The starting design is a 64-residue minibinder that lays its second helix across the target, an IPExxxVDY family protein from a Bacteroidales bacterium. Nothing here has been measured: every structure and every effect on binding is computed.

Target sequence: MAKKISLKLGYESPFTVFSVFTSEKEYRLAWLINQQLGIELKRIADYSHYFSESQSGYFPIYRHHYKQYRMQMFLLGNKGEEGPIVNSSPVPDFLILFWNRSGLFDLKQFQKDVKKIQQVQTLVELNQKTLAKHEDFFYGLEYFLTEQKVI

Starting binder: NMSEAEQLRASIKSLKKKAKELEKKGGEDETTQVKFVEDGEEENVTLSQIKILIEVYQAMLDAQ

The predicted pose of the binder on its target:
Amino acid sequence: MAKKISLKLGYESPFTVFSVFTSEKEYRLAWLINQQLGIELKRIADYSHYFSESQSGYFPIYRHHYKQYRMQMFLLGNKGEEGPIVNSSPVPDFLILFWNRSGLFDLKQFQKDVKKIQQVQTLVELNQKTLAKHEDFFYGLEYFLTEQKVI
Amino acid sequence: NMSEAEQLRASIKSLKKKAKELEKKGGEDETTQVKFVEDGEEENVTLSQIKILIEVYQAMLDAQ
Repeated sequence: MAKKISLKLGYESPFTVFSVFTSEKEYRLAWLINQQLGIELKRIADYSHYFSESQSGYFPIYRHHYKQYRMQMFLLGNKGEEGPIVNSSPVPDFLILFWNRSGLFDLKQFQKDVKKIQQVQTLVELNQKTLAKHEDFFYGLEYFLTEQKVI
Repeated sequence: NMSEAEQLRASIKSLKKKAKELEKKGGEDETTQVKFVEDGEEENVTLSQIKILIEVYQAMLDAQ
């Protein structure tokens, strides 16, 4: 339903999304981000991603709630045994996603801070047209996060 | 007044030129200053980082 309507009305993701390139493991990256930004990314239940009706995979996901902005930040593993969620070239190692991003949140400073982490090779914000190519994923993620009561 | 596609094309062209110059210098630690399309910020990056950035920007351009 929402996917079909979004395509006809022009897709606009409710997420602000960054691709992250690093050789670090998820728990180490979460720790490094927490130290650099002074936040508390905490692991939640693994995200169950459906590649098809019969093929799915589990991906680690961490969450931080920015109470003052009423927004959520997620760090999501992009690579798994069944393949990546976002299969671009190059394939991101992780995604950072903001739900309900506030215009008051200093996104430029966030990017500068994450880029100071030596182990982060590159951080790049994905444009809306790139996000539109993955709208099934974003609808699935939104459903999952709602079920987890974190959005 | 440049469209996002035009910005991406210009950035990719600039990054490829800078990557070529860094390849001439050698050394994994050599850096050059690049401008990020999404926020306009300038940062010093290595050749390996430029190669990743070119590929990401090309994928974003292809999504246009």

On that helix, binder I52 and V56 rest against target F21, E55 and V56 lie over target P90, and Q49 hydrogen bonds to the backbone of target Q121. Binder E4 and M60 meet target N127, and Q64 reaches target K129. Alongside, the binder's two strands and their acidic connecting loop face target K108, K112 and K115. Each mutant is built on the current lead and compared with it, beginning with this design.

What happens with I to R at position 52, E to F at position 55 and M to S at position 60, all in the second helix?

Prediction: The mutant is a poorer predicted binder. It cannot be placed reliably on the target, so its contacts are unknown. A charged arginine may be ill suited to the ring of target F21, where I52 sat, but the other mutations could also be responsible.

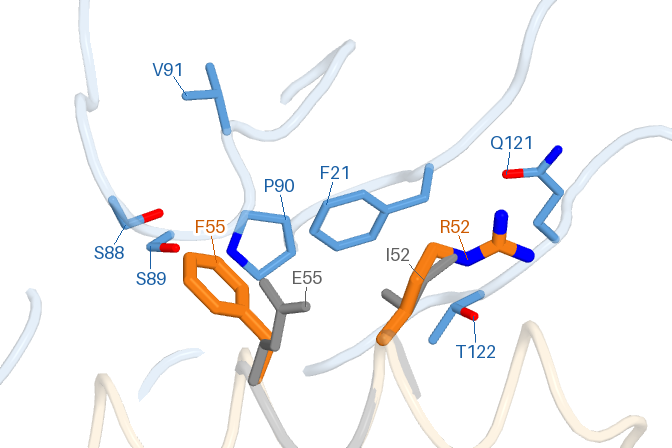
I to R at position 52 and E to F at position 55, overlaid on the starting pose near target F21, P90 and T122, with old side chains gray, new ones orange and target residues blue. Only one of the repeated predictions is pictured each time, with dashes for its possible hydrogen bonds; only those that persist from model to model count as bonds in the text.

How does Q to R at position 49, in the same helix, fare?

Prediction: It underperforms in silico. Q49 had its hydrogen bond to the backbone of target Q121. Arginine can donate such bonds too, but this mutant settles into no dependable pose, leaving the cause unclear.

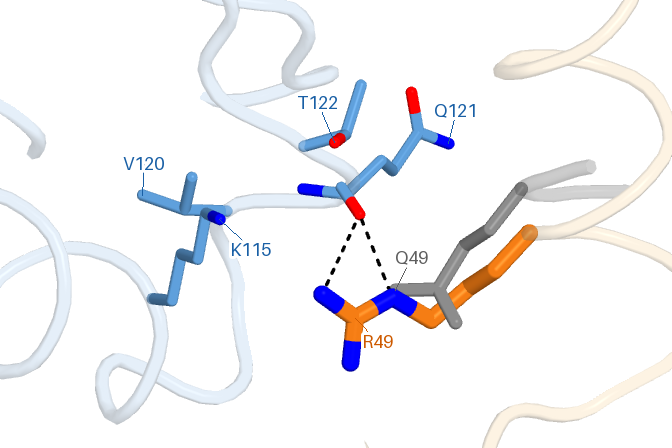
Q to R at position 49, with target K115, V120, Q121 and T122.

And Q to R at position 49 together with A to S at position 59?

Prediction: Predicted affinity is lower than for the starting design. A59 only grazed target S89 and T130, so little direct contact was at stake there. The pose is again uncertain, and the serine does not make up for the arginine.

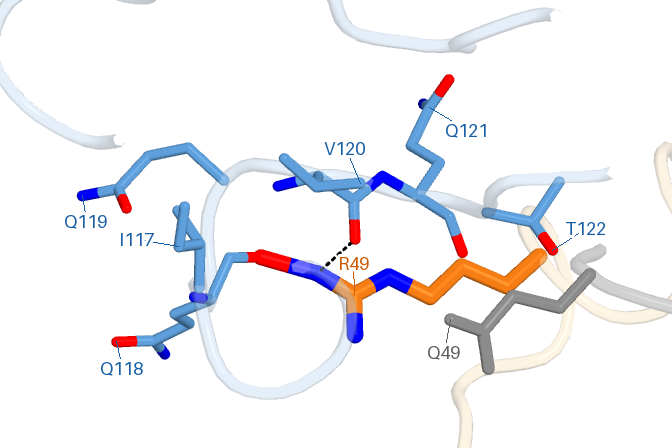
Q to R at position 49, beside target I117 through T122.

What does M to Q at position 60 do?

Prediction: This mutation is expected to hurt. M60 leaned against target N127, and a glutamine amide looks like a reasonable partner for asparagine. Without a trustworthy pose, however, the contacts offer no explanation.

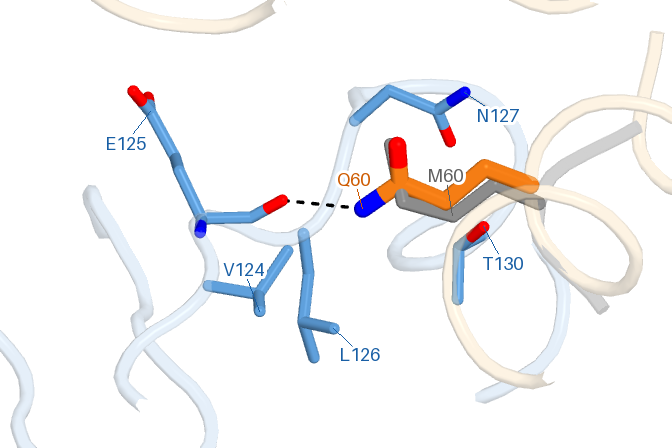
M to Q at position 60, near target E125, L126 and N127.

What about E to D at position 38 in the loop, with L to T at position 53 and M to Q at position 60 in the helix?

Prediction: The combination is a better predicted binder and becomes the current lead. Binder Q60 hydrogen bonds to the backbone of target E125 and to both backbone and side chain of N127, bonds methionine did not make. T53 settles against target V124, which L53 only brushed. The shorter D38 gives up the hold E38 had on target E125, and some packing against the target's lysines goes too.

Since Q60 alone was unfavorable, its value appears to depend on D38, T53 or both. All three are carried forward.

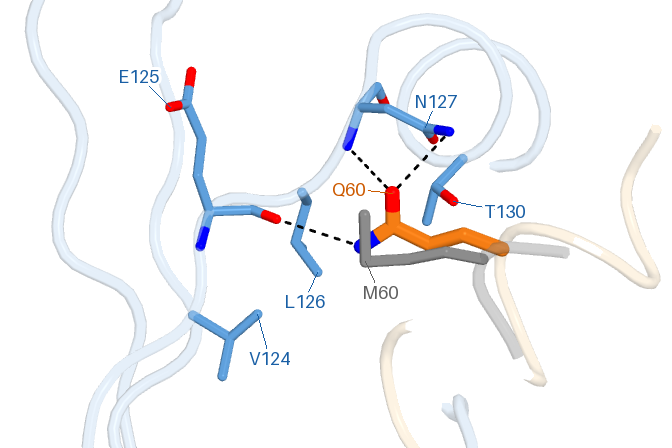
M to Q at position 60, with target V124 through N127 and T130.

How does the new lead respond to A to S at position 59?

Prediction: The mutant outperforms it in silico and takes its place. Alanine skimmed target S89, and serine skims both S88 and S89. A small hydroxyl may suit this polar loop, but the contacts hardly explain the gain, especially as binder Q49 and T53 lose packing against target T122 and V124, respectively.

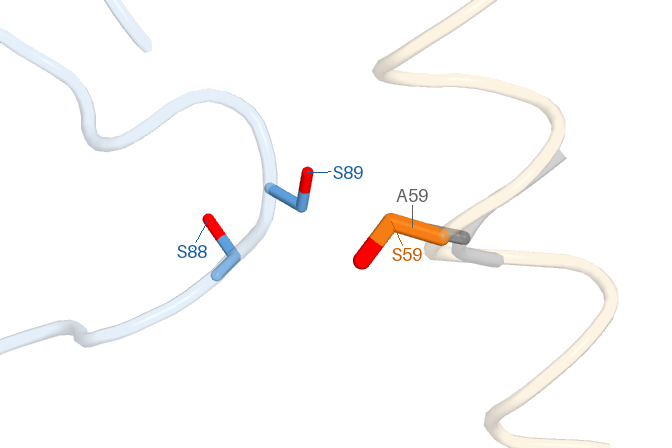
A to S at position 59, next to target S88 and S89.

What follows from E to Q at position 43, in the second strand, plus I to H at position 52?

Prediction: Predicted affinity is far lower. Binder E43 formed a salt bridge with target K115, which neutral glutamine cannot do. I52 fitted against target F21, Q121 and T122, where histidine would be more polar and differently shaped. Either could matter, and the modelled complex is too uncertain to tell.

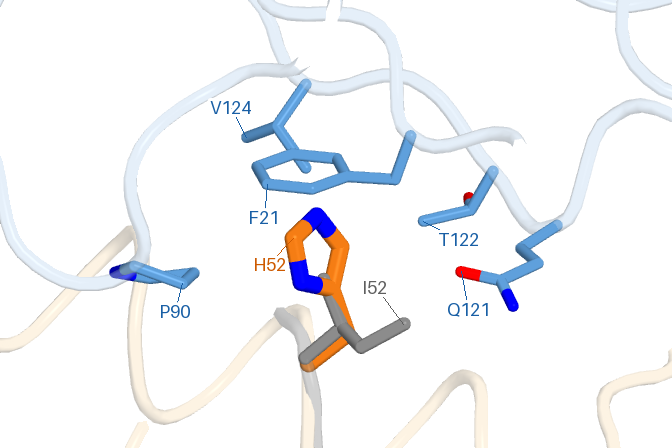
I to H at position 52, overlaid on the earlier lead's pose among target F21, P90, Q121, T122 and V124.

What is the effect of D to S at position 39, in the loop between the strands?

Prediction: It is expected to help, and this mutant is now the current lead. D39 had only a glancing contact with target K108, and S39 stays similarly peripheral. The real change is next door, where binder D38 now hydrogen bonds to target Q111 and the backbone of E125, and lies against V124. Removing an adjacent negative charge may let the loop seat D38 more comfortably.

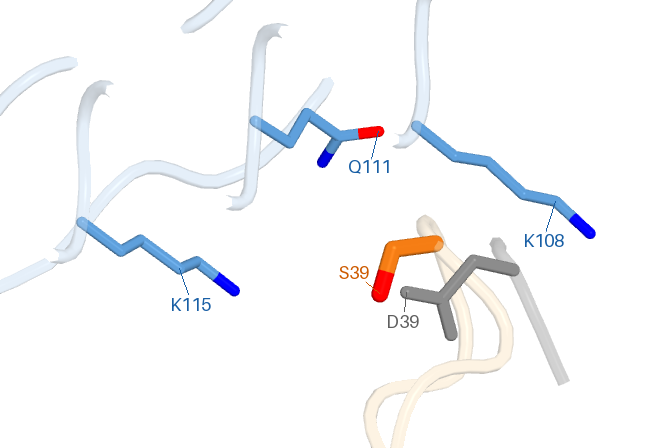
D to S at position 39, with target K108, Q111 and K115.

How does Q to R at position 49 behave in this background?

Prediction: It makes a poorer predicted binder. Where glutamine bonded to the backbone of target Q121, arginine reaches the backbones of K115, V120 and Q121, and presses against K115 and T122. However, binder E43 stops packing against target K115, and Q60 loses a hydrogen bond to target N127. A richer set of local contacts need not improve the whole interface.

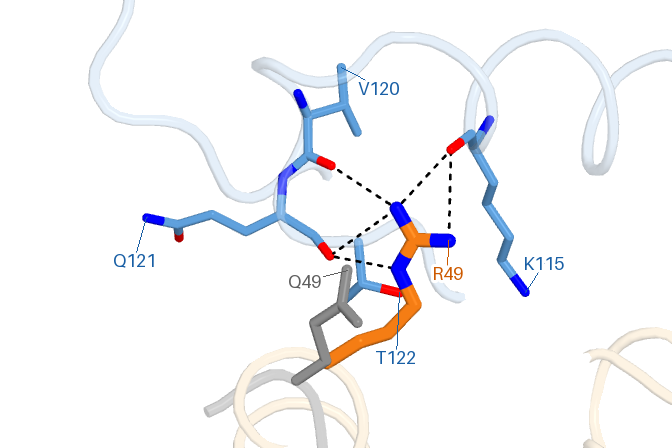
Q to R at position 49, shown with target K115, V120, Q121 and T122.

What happens with E to K at position 41, in the second strand?

Prediction: The mutant underperforms by a wide margin in silico. E41 made a salt bridge with target K112, whereas K41 merely skirts target D106, K108 and Q109. Binder D38 also loses its bond to target Q111 and its packing against V124 and E125. The likely reason is that a positive charge among the target's lysines turns attraction into repulsion and unsettles the nearby loop.

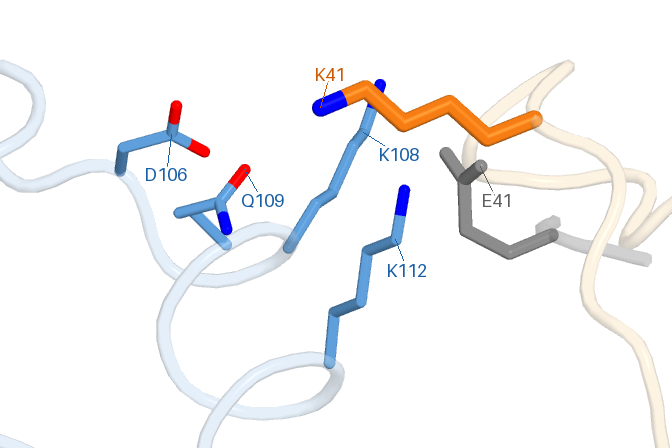
E to K at position 41, with target D106, K108, Q109 and K112.

What about F to M at position 36, in the first strand, combined with Q to R at position 49?

Prediction: Predicted affinity is higher, and the pair joins the current lead. R49 makes the same backbone bonds as before, and Q60 again loses a bond to target N127, but this time binder E43 stays against target K115. Position 36 has little contact with the target as either residue.

Only M36 separates this mutant from the preceding R49 mutant, so it accounts for the turnaround. Perhaps flexible methionine leaves more room than a rigid ring for R49 and E43 around target K115.

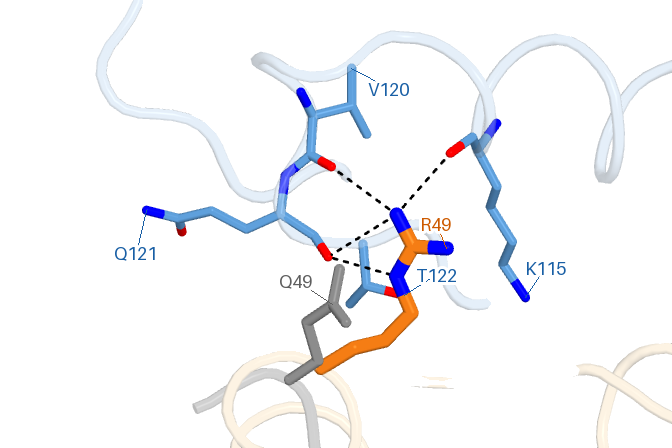
Q to R at position 49, alongside target K115, V120, Q121 and T122.

What comes of S to D at position 14, in the first helix, and G to D at position 27, in a loop?

Prediction: Predicted affinity is essentially unchanged, and the current lead stays. Neither position has lasting contact with the target, before or after. Binder S59 picks up a hydrogen bond to the backbone of target S89, without a clear benefit.

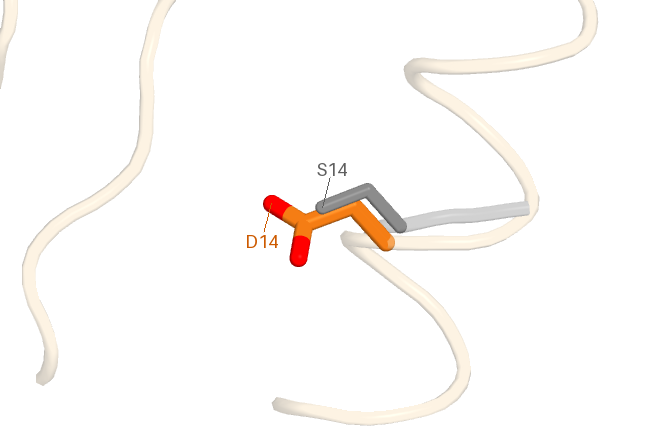
S to D at position 14, with no target residue near enough to draw.

How does I to V at position 50, in the second helix, turn out?

Prediction: It is expected to hurt. Neither side chain engages the target, so the contacts do not explain this. Valine is smaller and less helix-friendly, and may weaken the binder's own fold.

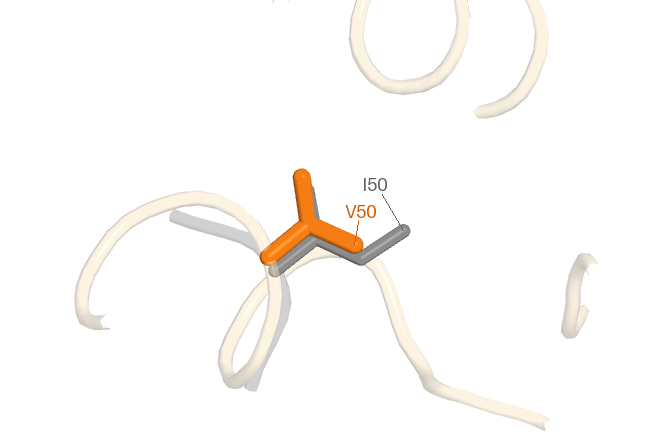
I to V at position 50, with no target residue close by.

And Q to K at position 33, in the first strand?

Prediction: The mutant performs about as well as the current lead in silico and is not kept. Both residues stay clear of the target, which may be why a positive charge is tolerated here, unlike at position 41.

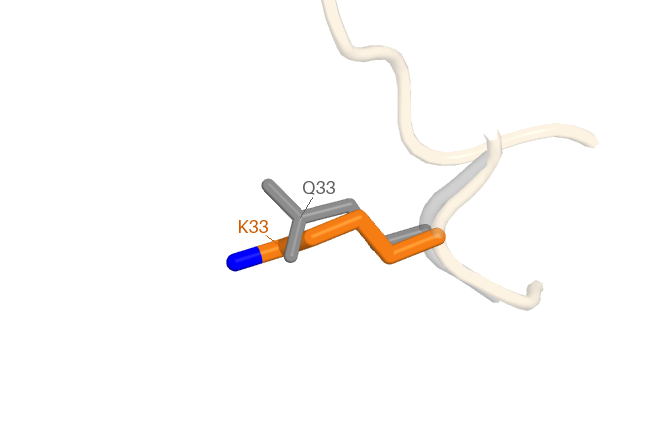
Q to K at position 33, with no target residue in drawing range.

What do D to E at position 38 and Q to A at position 60 do together?

Prediction: They give a much poorer predicted binder, with no reliable pose. Binder D38 and Q60 both hydrogen bonded to the backbone of target E125. Alanine has no side-chain group for that bond, and glutamate carries its charge farther out than aspartate. Their separate effects are unknown.

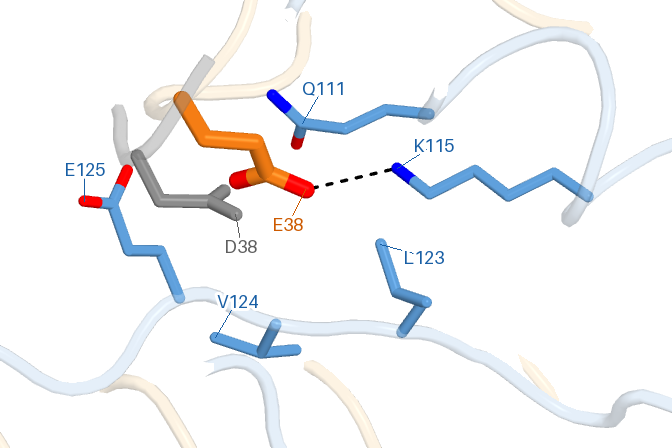
D to E at position 38, with target Q111, K115, L123, V124 and E125.

What about E to Q at position 4, E to D at position 41 and Q to R at position 60?

Prediction: The set is expected to hurt badly, and its placement on the target is uncertain. Binder E4 and Q60 both met target N127, while E41 bridged target K108 and K112. Aspartate may be too short for those lysines, or arginine too bulky beside N127, but no single mutation can be blamed.

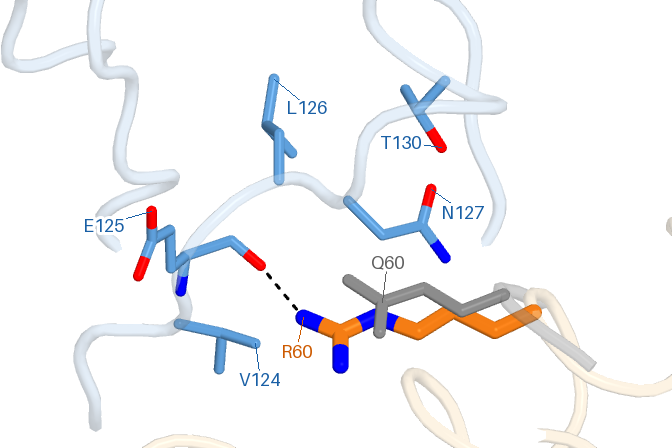
Q to R at position 60, near target E125, N127 and T130.

How do D to M at position 38, S to K at position 59 and Q to I at position 64 fare?

Prediction: Predicted affinity drops steeply. M38 keeps none of the aspartate's contacts with target Q111, V124 and E125. I64 still lies against target K129 but lacks the glutamine's hydrogen bond. K59 gains packing against target S89, and binder S39 and Q60 add bonds involving backbone atoms. The lost polar contacts plausibly outweigh these gains, though the mutations are not separated.

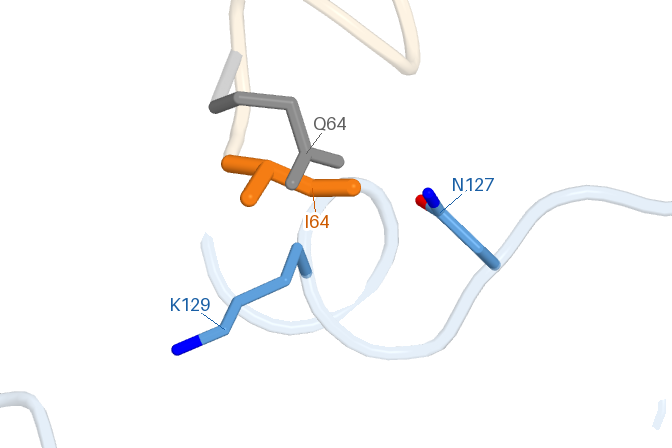
Q to I at position 64, beside target N127 and K129.

The best design overall is the lead that added M36 and R49, and it also carries D38, S39, T53, S59 and Q60. It is a far better predicted binder than the starting design, with a confidently modelled interface.

Final binder: NMSEAEQLRASIKSLKKKAKELEKKGGEDETTQVKMVDSGEEENVTLSRIKITIEVYQSQLDAQ

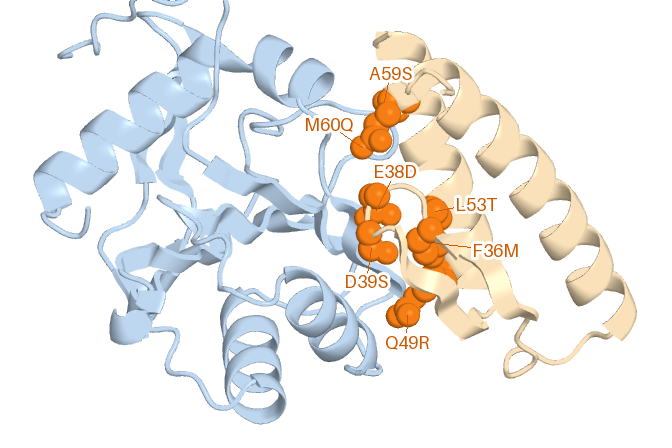
The whole final complex, with the target pale blue, the binder pale orange and side chains that differ from the start as orange spheres.

For this target, the predictions favor a helix with nonpolar I52 and V56 against target F21, and V56 and Y57 against target V124, although positions 56 and 57 were never varied. Around that patch, they favor side chains that hydrogen bond to the target's exposed backbone: D38 and Q60 at E125, and R49 at K115, V120 and Q121. Context matters, since Q60 is favored only after D38 and T53 accompany it, and R49 only with M36.

The target's K108, K112 and K115 appear to want acidic partners, supplied by binder E41 and E43, while small, neutral serine is preferred at positions 39 and 59. Binder E4 and Q64 complete the interface with hydrogen bonds to target N127 and K129.

The predictions argue most clearly against a positive charge at position 41, and also against trimming I50, even though it lies outside the interface. Replacing I52 with a polar residue, or changing D38 or Q60 once they are in place, also looks risky, though that evidence comes only from combined mutations.